# A nanobody against ribosomal protein L22

The target was protein L22 of the large (50S) ribosomal subunit from Candidatus Berkelbacteria, and the sequence used may cover just one domain. Its site was a mostly helical, lysine- and arginine-rich surface with exposed hydrophobic side chains. Every structure and outcome here reflects a computer prediction of the interface, and none was measured in a laboratory.

Target sequence: MKTINITKRYAKIAPRKIRIVGYEIKYLTIEKAQRKLFLIKKYGARILEKMLSNGINILNEKNLEKNDFVISAIRADQGPALKRHIPRSRGRTSPLKKFQSHITIELSKK

Starting nanobody: QVQLAESGGGLVQAGGSLRLSCAASGRTISGFILGWFRQAPGKERDFVAGIQRSGRDTYYADSVKGRFTITRDNYKNTLYLQMDSLKPEDTAVYYCKGSLLIPERGRVLDVWGQGTLVTVSS

In silico complex, binder last:
Amino acid sequence: MKTINITKRYAKIAPRKIRIVGYEIKYLTIEKAQRKLFLIKKYGARILEKMLSNGINILNEKNLEKNDFVISAIRADQGPALKRHIPRSRGRTSPLKKFQSHITIELSKK
Amino acid sequence: QVQLAESGGGLVQAGGSLRLSCAASGRTISGFILGWFRQAPGKERDFVAGIQRSGRDTYYADSVKGRFTITRDNYKNTLYLQMDSLKPEDTAVYYCKGSLLIPERGRVLDVWGQGTLVTVSS
């Protein structure tokens, strides 16, 4: 097996916000990425950390060592937008779009 | 509303052992990622060890691998750091940190303890 993919669909975060954090951990070993994601105080960092935790569980189930893998790619694709309305003056409401992402982490053997 | 309190620090001779505890109150730690950091005088706070929500995966700074062991007990609501083969370079104030994802608010809850001093004499 050359790669392991972890996917989170419909994550409640804009793709740009995932990509910013993803750039910081791309090509790192899993342990270095874990350290960085723990320190970055951004919502995207915790989403990626949780996805990476799931990836580590998959590696363990396959009797693979996490230290043999690096983060080879992080992709964030635009998912459906969530439409919200917020109260405004004079009884009106304003639309508010909340973007979603389909996120993929690729783990590749060194 | 969660608070972390470290204990177990003290003075120990090089080669000795200490066990640090980090007790949480106000909220269960079961959903948190948890870790230990340390700050030596005049230096920045450095990562020491981290542990997954489940407790099944741990990761360490290179300087402590093989000597330190991080564990968590969600029933006792406590994080631990077992420190063996202590060196004078391990002298620092040790802090525990917890982080929880709050998806309904799109927010992260980060919390730090107040620290416990560990002094390792030669």

Residues are numbered sequentially along each chain, without an antibody numbering scheme. In the starting model, the binder's CDR2 lay against target E31, Q34, R35, E49 and K66, and its CDR3 against target F38, Y43 and R46. Binder I33 in CDR1 and framework F37 helped cover target F38. A script chose the substitutions, and each trial was built on and compared with the incumbent, the best design up to that point.

## CDR2 and the helical face

Trial 1 combined R56Q and Y59S in CDR2. Binder R56 only grazed target N57, whereas Y59 rested on target E31, Q34 and R35. The pair was computed to be strongly unfavorable, and the variant could not be placed with confidence. Serine cannot span the surface that an aromatic ring covers, which makes Y59S the likelier cause, although it was not tested alone.

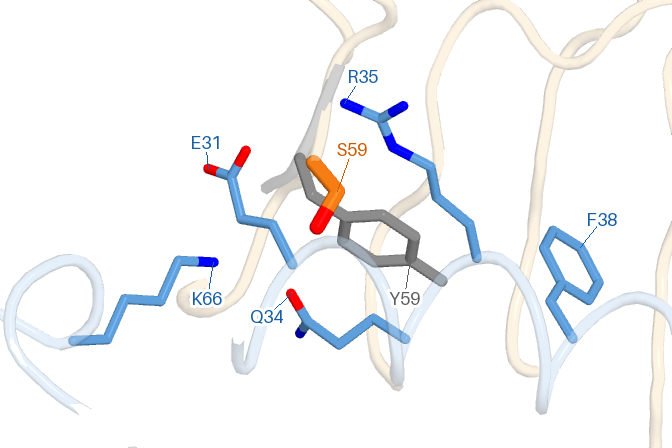
Y59S near target E31, Q34, R35 and F38 in superimposed designs, with the old side chain gray, the new one orange and target residues blue. Dashes in these pictures mark polar contacts in a single prediction; the text follows the consensus of the predictions, so the two can differ.

Trial 2 paired Q52N in CDR2 with P103F in CDR3. Binder Q52 lightly brushed target S53, I56 and N57, and P103 brushed target Y43. The computed outcome was essentially neutral, so the starting design remained the incumbent. N52 kept a faint contact with target S53 and F103 found no steady partner, suggesting that little had been lost or gained at either position.

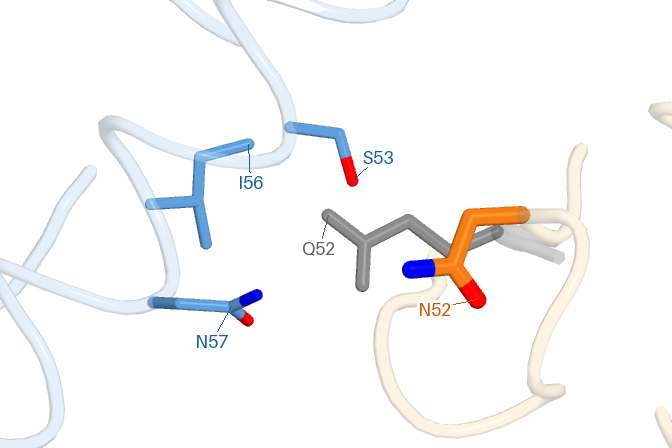
Q52N beside target S53, I56 and N57.

Trial 3 made R53D and D57W, both in CDR2. Binder R53 formed a salt bridge with target E49. Binder D57 formed another with target K66, hydrogen-bonded to Q34 and packed against I56 and K66. Together the substitutions were computed to be highly unfavorable, leaving no reliable binding pose. An aspartate at 53 would face a like charge, and tryptophan at 57 would replace a compact charged partner with a bulky neutral one. Either could account for the result.

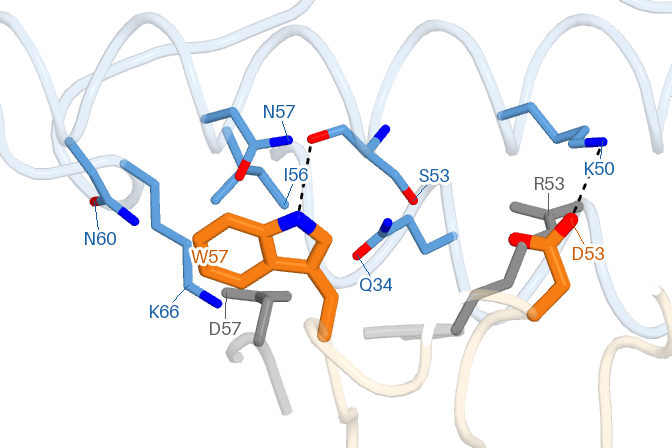
D57W and R53D among target Q34, K50, S53, I56, N57 and K66.

## Around target F38

Trial 4 introduced G35F in CDR1 and S99Q in CDR3. Binder G35 barely reached target F38, while S99 packed on that ring and hydrogen-bonded to target R46. This combination was computed to be very unfavorable, and no convincing complex emerged. Both substitutions enlarged small residues next to the same target ring, so crowding is a plausible explanation.

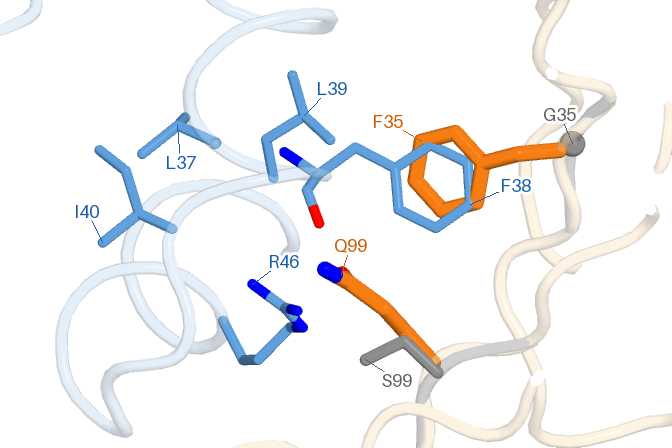
S99Q and G35F in superimposed designs, near target F38, L39 and R46.

In trial 5, L34I in CDR1 accompanied K97V in CDR3. Binder L34 made only a glancing contact with target F38. Binder K97 packed on F38 and hydrogen-bonded to its backbone, despite lying near the like charge of target R46. The variant was computed to be strongly unfavorable, with no dependable placement on the target. Valine has neither lysine's reach nor its amino group, and losing those may have outweighed any relief from repulsion.

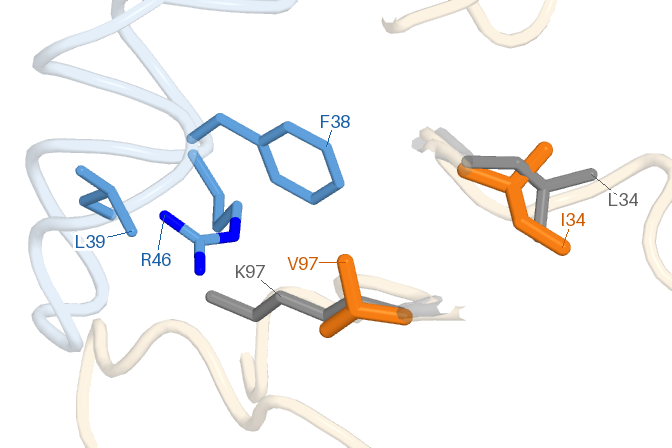
K97V and L34I in superimposed designs, with target F38, L39 and R46.

## The flanks of CDR2 and CDR3

Trial 6 used L34I again, now with T58P in CDR2. Binder L34 grazed target F38, and the backbone of T58 hydrogen-bonded to target K66. These substitutions were computed to be unfavorable. I34 still grazed F38, but P58 only brushed target E31 and K66, without the hydrogen bond. Proline's restricted backbone may have disturbed that geometry. Because a pose survived here with L34I present, K97V became the stronger suspect in trial 5.

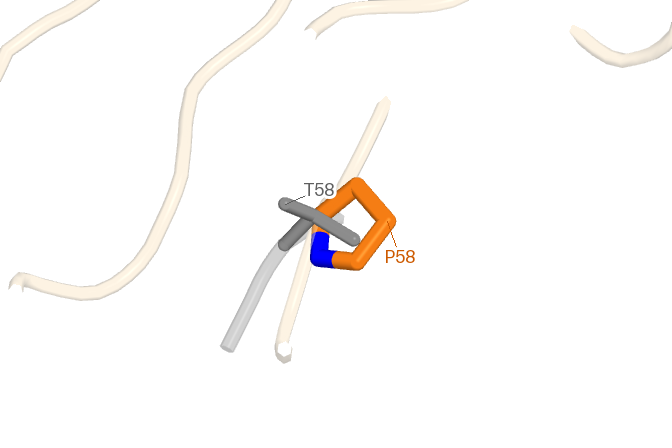
T58P, with no target residue near enough to be drawn.

Trial 7 tested Q52W with P103S. The original binder residues had light contacts, Q52 with target S53, I56 and N57, and P103 with target Y43. The computed effect was heavily unfavorable, and the binding pose became uncertain. The lost contacts were too faint to explain this. Since trial 2 had tolerated a smaller residue at 52 and the loss of proline at 103, tryptophan's bulk seems the more probable cause.

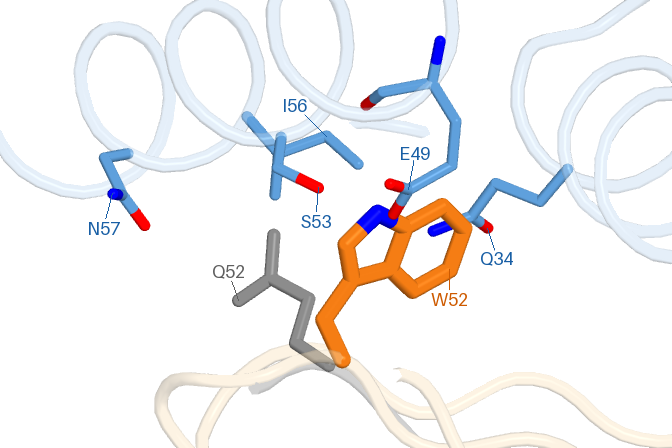
Q52W in superimposed designs, beside target E49, S53, I56 and N57.

Trial 8 placed L101Q and V108Q in CDR3. Binder L101 packed on target Y43 and R46, and V108 also leaned on R46. Making both polar was computed to be strongly unfavorable, and no pose could be trusted. Tyrosine's ring and arginine's carbon chain offer nonpolar surface, which glutamines probably covered less well.

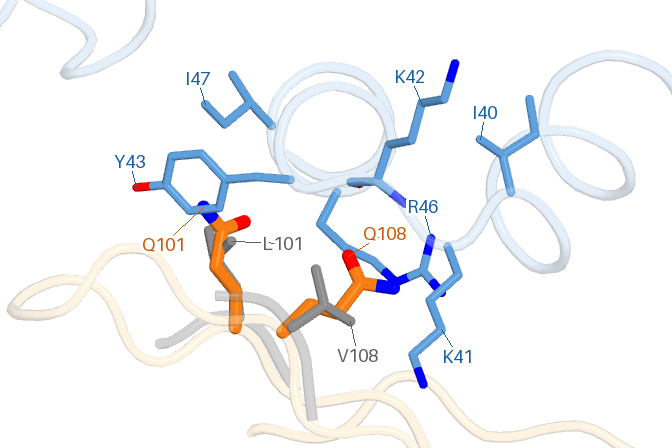
L101Q and V108Q in superimposed designs, near target K41, K42, Y43 and R46.

Trial 9 returned to CDR2 with R56M and Y59V. Binder R56 skimmed target N57, and Y59 lay across target E31, Q34 and R35. This pair was computed to be highly unfavorable. The nanobody adopted a different pose, with V59 against target V70 and K110, and M56 had no lasting contact. Read with trial 1, this suggested that hydrophobicity at 59 could not replace a broad ring, though both trials also removed binder R56.

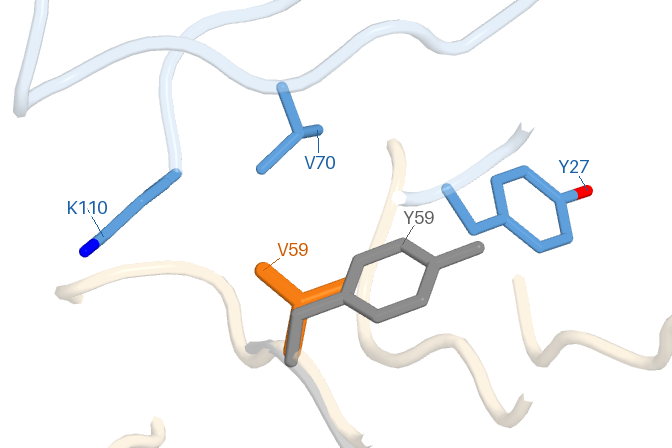
Y59V in superimposed designs, with target Y27, V70 and K110.

## CDR3 along target Y43 and R46

Trial 10 combined G35S in CDR1 with L101Y in CDR3. Binder G35 scarcely touched target F38, and L101 sat against target Y43 and R46. The result was computed to be very unfavorable. In a shifted pose, S35 packed on target F38 and Y101 on target K42 and R46, leaving Y43. Binder F37 lost target F38 and L39 to binder F47, while binder I33 exchanged target E49 for R46. Added volume at either substituted position may have pushed the interface out of register.

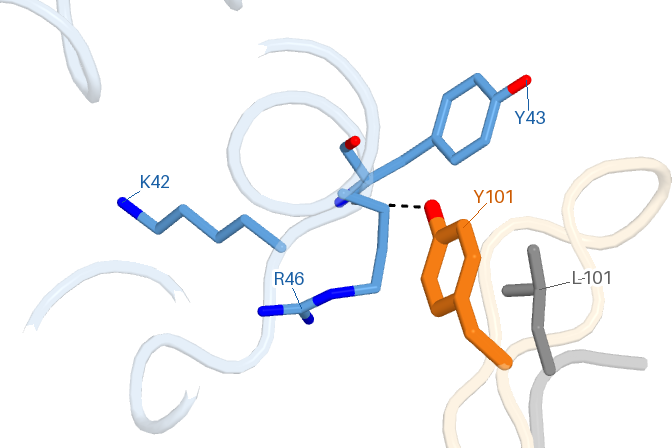
L101Y in superimposed designs, beside target K42, Y43 and R46.

Trial 11 made L100S and R107S in CDR3. Binder L100 had no steady target contact, and R107 only grazed target Y43. The pair was computed to be favorable and became the incumbent. The serines touched no more than their predecessors, but binder V108 gained packing against target K41 and K42. The direct contacts do not explain the gain. Smaller side chains may have let the loop settle closer, or removing a positive charge near those lysines may have helped.

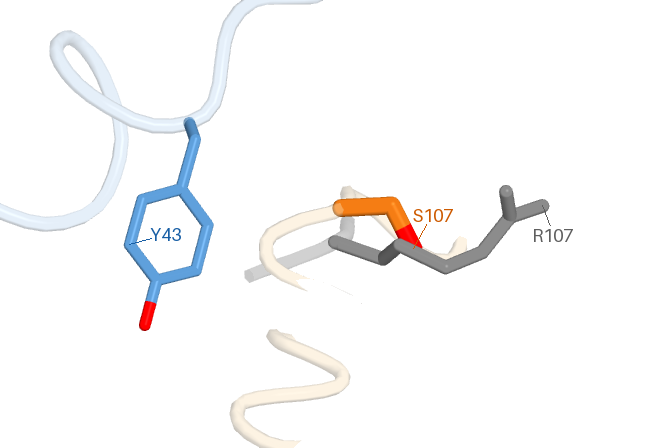
R107S next to target Y43.

Trial 12 added L34M in CDR1 and I102L in CDR3 to that incumbent. Binder L34 and I102 lightly touched target F38 and Y43, respectively. The computation showed no appreciable change, and neither substitution was carried forward. Both new residues kept the same faint contacts, although binder V108 lost target K41. These marginal positions apparently tolerated similar hydrophobic side chains.

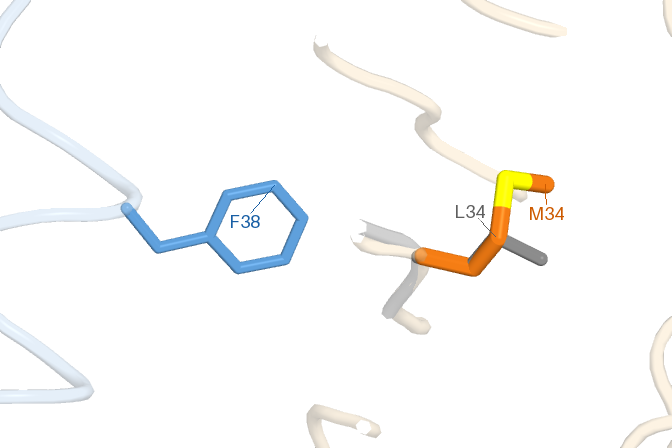
L34M next to target F38.

## Both ends of the interface

Trial 13 brought together Y59F in CDR2 and L101M in CDR3. Binder Y59 covered target E31, Q34 and R35, while L101 covered target Y43 and R46. Computed to be favorable, this variant replaced the incumbent. F59 retained the old contacts and added target F38, and M101 kept both of leucine's partners. Elsewhere, binder F47 gained packing on target F38, binder Q52 hydrogen-bonded to target E49, and binder D62 formed a salt bridge with target R35. Keeping the ring without its hydroxyl may have allowed a closer fit, and flexible methionine may have suited its nonpolar patch. Their separate effects remained unknown.

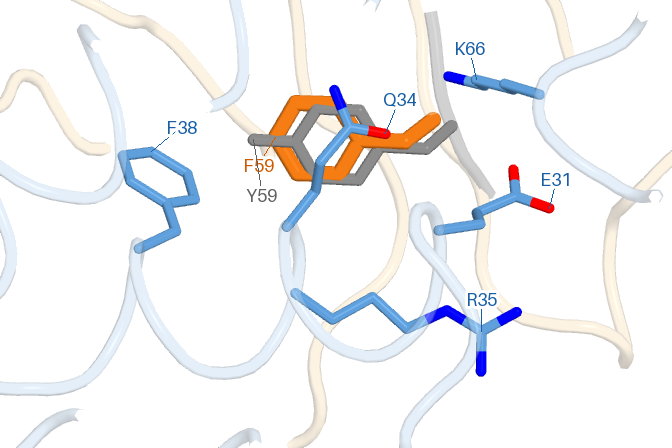
Y59F among target E31, Q34, R35, F38 and K66.

Trial 14 tried S99D and G106V in CDR3. Binder S99 packed on target F38 and hydrogen-bonded to R46, and G106 just brushed target Y43. The substitutions were computed to be strongly unfavorable, and the complex could no longer be modelled confidently. Although aspartate could in principle pair with target R46, it may have been too large or too costly to bury beside F38. Branched valine could also have strained the loop.

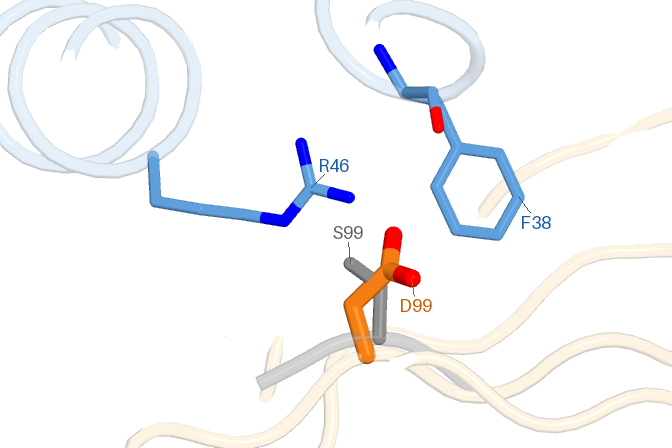
S99D in superimposed designs, with target F38 and R46.

Trial 15 paired I33V in CDR1 with G106R in CDR3. Binder I33 packed on target F38 and E49, while G106 had only its slight contact with target Y43. This trial was computed to be favorable, and both substitutions entered the incumbent. V33 kept the same partners. R106 hydrogen-bonded to the backbones of target K12 and F99 and packed against K12, Y43 and K98, despite the nearby like charge of K98. Binder S100 also gained a backbone hydrogen bond to target R46. Arginine's long reach to backbone oxygens offers the likeliest explanation, though I33V may have contributed.

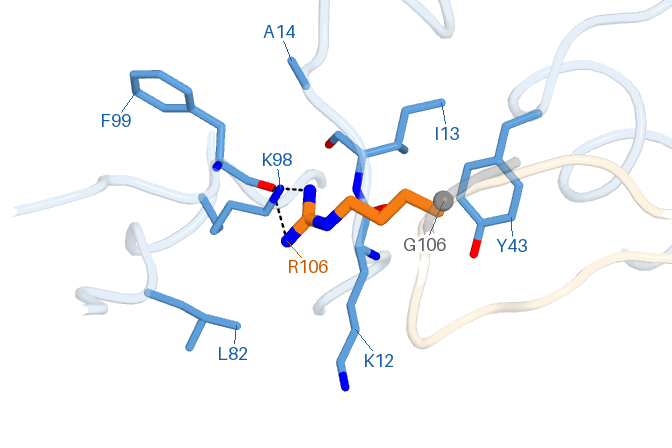
G106R with target K12, I13, A14, Y43, L82, K98 and F99.

Trial 16 combined F59G in CDR2 with S99D in CDR3. Binder F59 spanned target E31, Q34, R35 and F38, and S99 contacted target F38 and R46. The computed outcome was severely unfavorable, so the incumbent stood. In a different pose, G59 barely met target Y27 and V70, and D99 formed a salt bridge with target K26 instead of R46. Losing the ring at 59 and enlarging the residue at 99 had each accompanied earlier setbacks, and either could have displaced the binder.

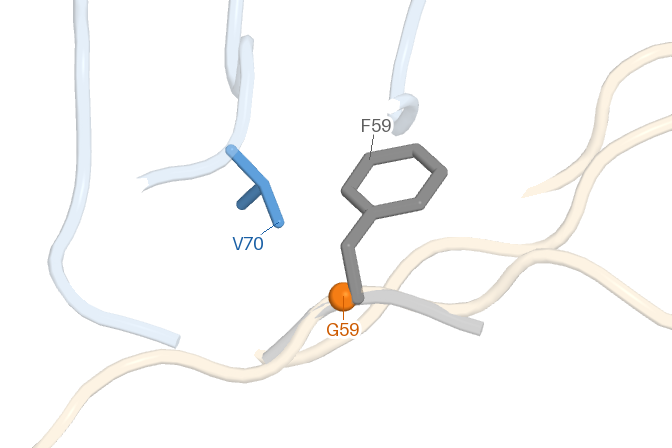
F59G in superimposed designs, with target V70.

## The resulting complex

The best design came from trial 15 and carried I33V, Y59F, L100S, L101M, G106R and R107S. It was computed to be far more favorable than the start, with a confidently predicted interface.

Final nanobody: QVQLAESGGGLVQAGGSLRLSCAASGRTISGFVLGWFRQAPGKERDFVAGIQRSGRDTFYADSVKGRFTITRDNYKNTLYLQMDSLKPEDTAVYYCKGSSMIPERRSVLDVWGQGTLVTVSS

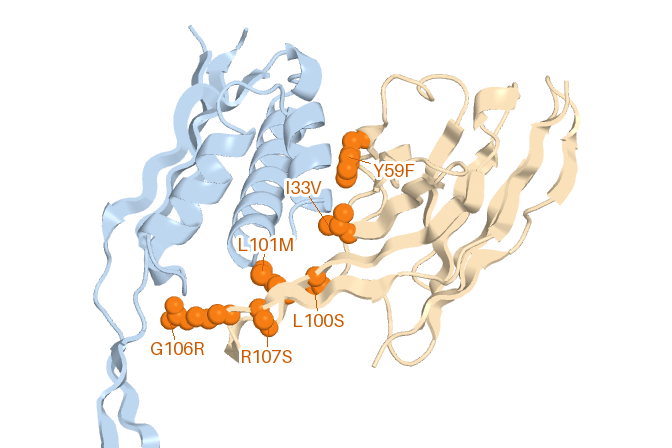
The whole final complex, with the target pale blue, the binder pale orange and side chains that differ from the start as orange spheres.

## What the predictions favor

The predictions favored a close enclosure of target F38 by binder V33, F37, F47, F59, K97 and S99. Position 59 appeared to need an aromatic ring, with phenylalanine in the best design. Glycine at 35 and serine at 99 were best left small, and lysine at 97 left in place.

Around that core, the models favored complementary charges: binder R53 with target E49, D57 with K66, D62 with R35, K65 with E31, and D110 with R46. In CDR3, they favored aliphatic side chains at 101 and 108 against target Y43 and R46, serines at 100 and 107, and an arginine at 106 reaching the backbone of target K12 and F99.

The substitutions to avoid were those that removed the ring at 59, added bulk at 35, 52 or 99, discarded the charges at 53, 57 or 97, put proline at 58, or placed polar side chains at 101 and 108. All were tested in pairs, so these preferences remain inferences about individual positions.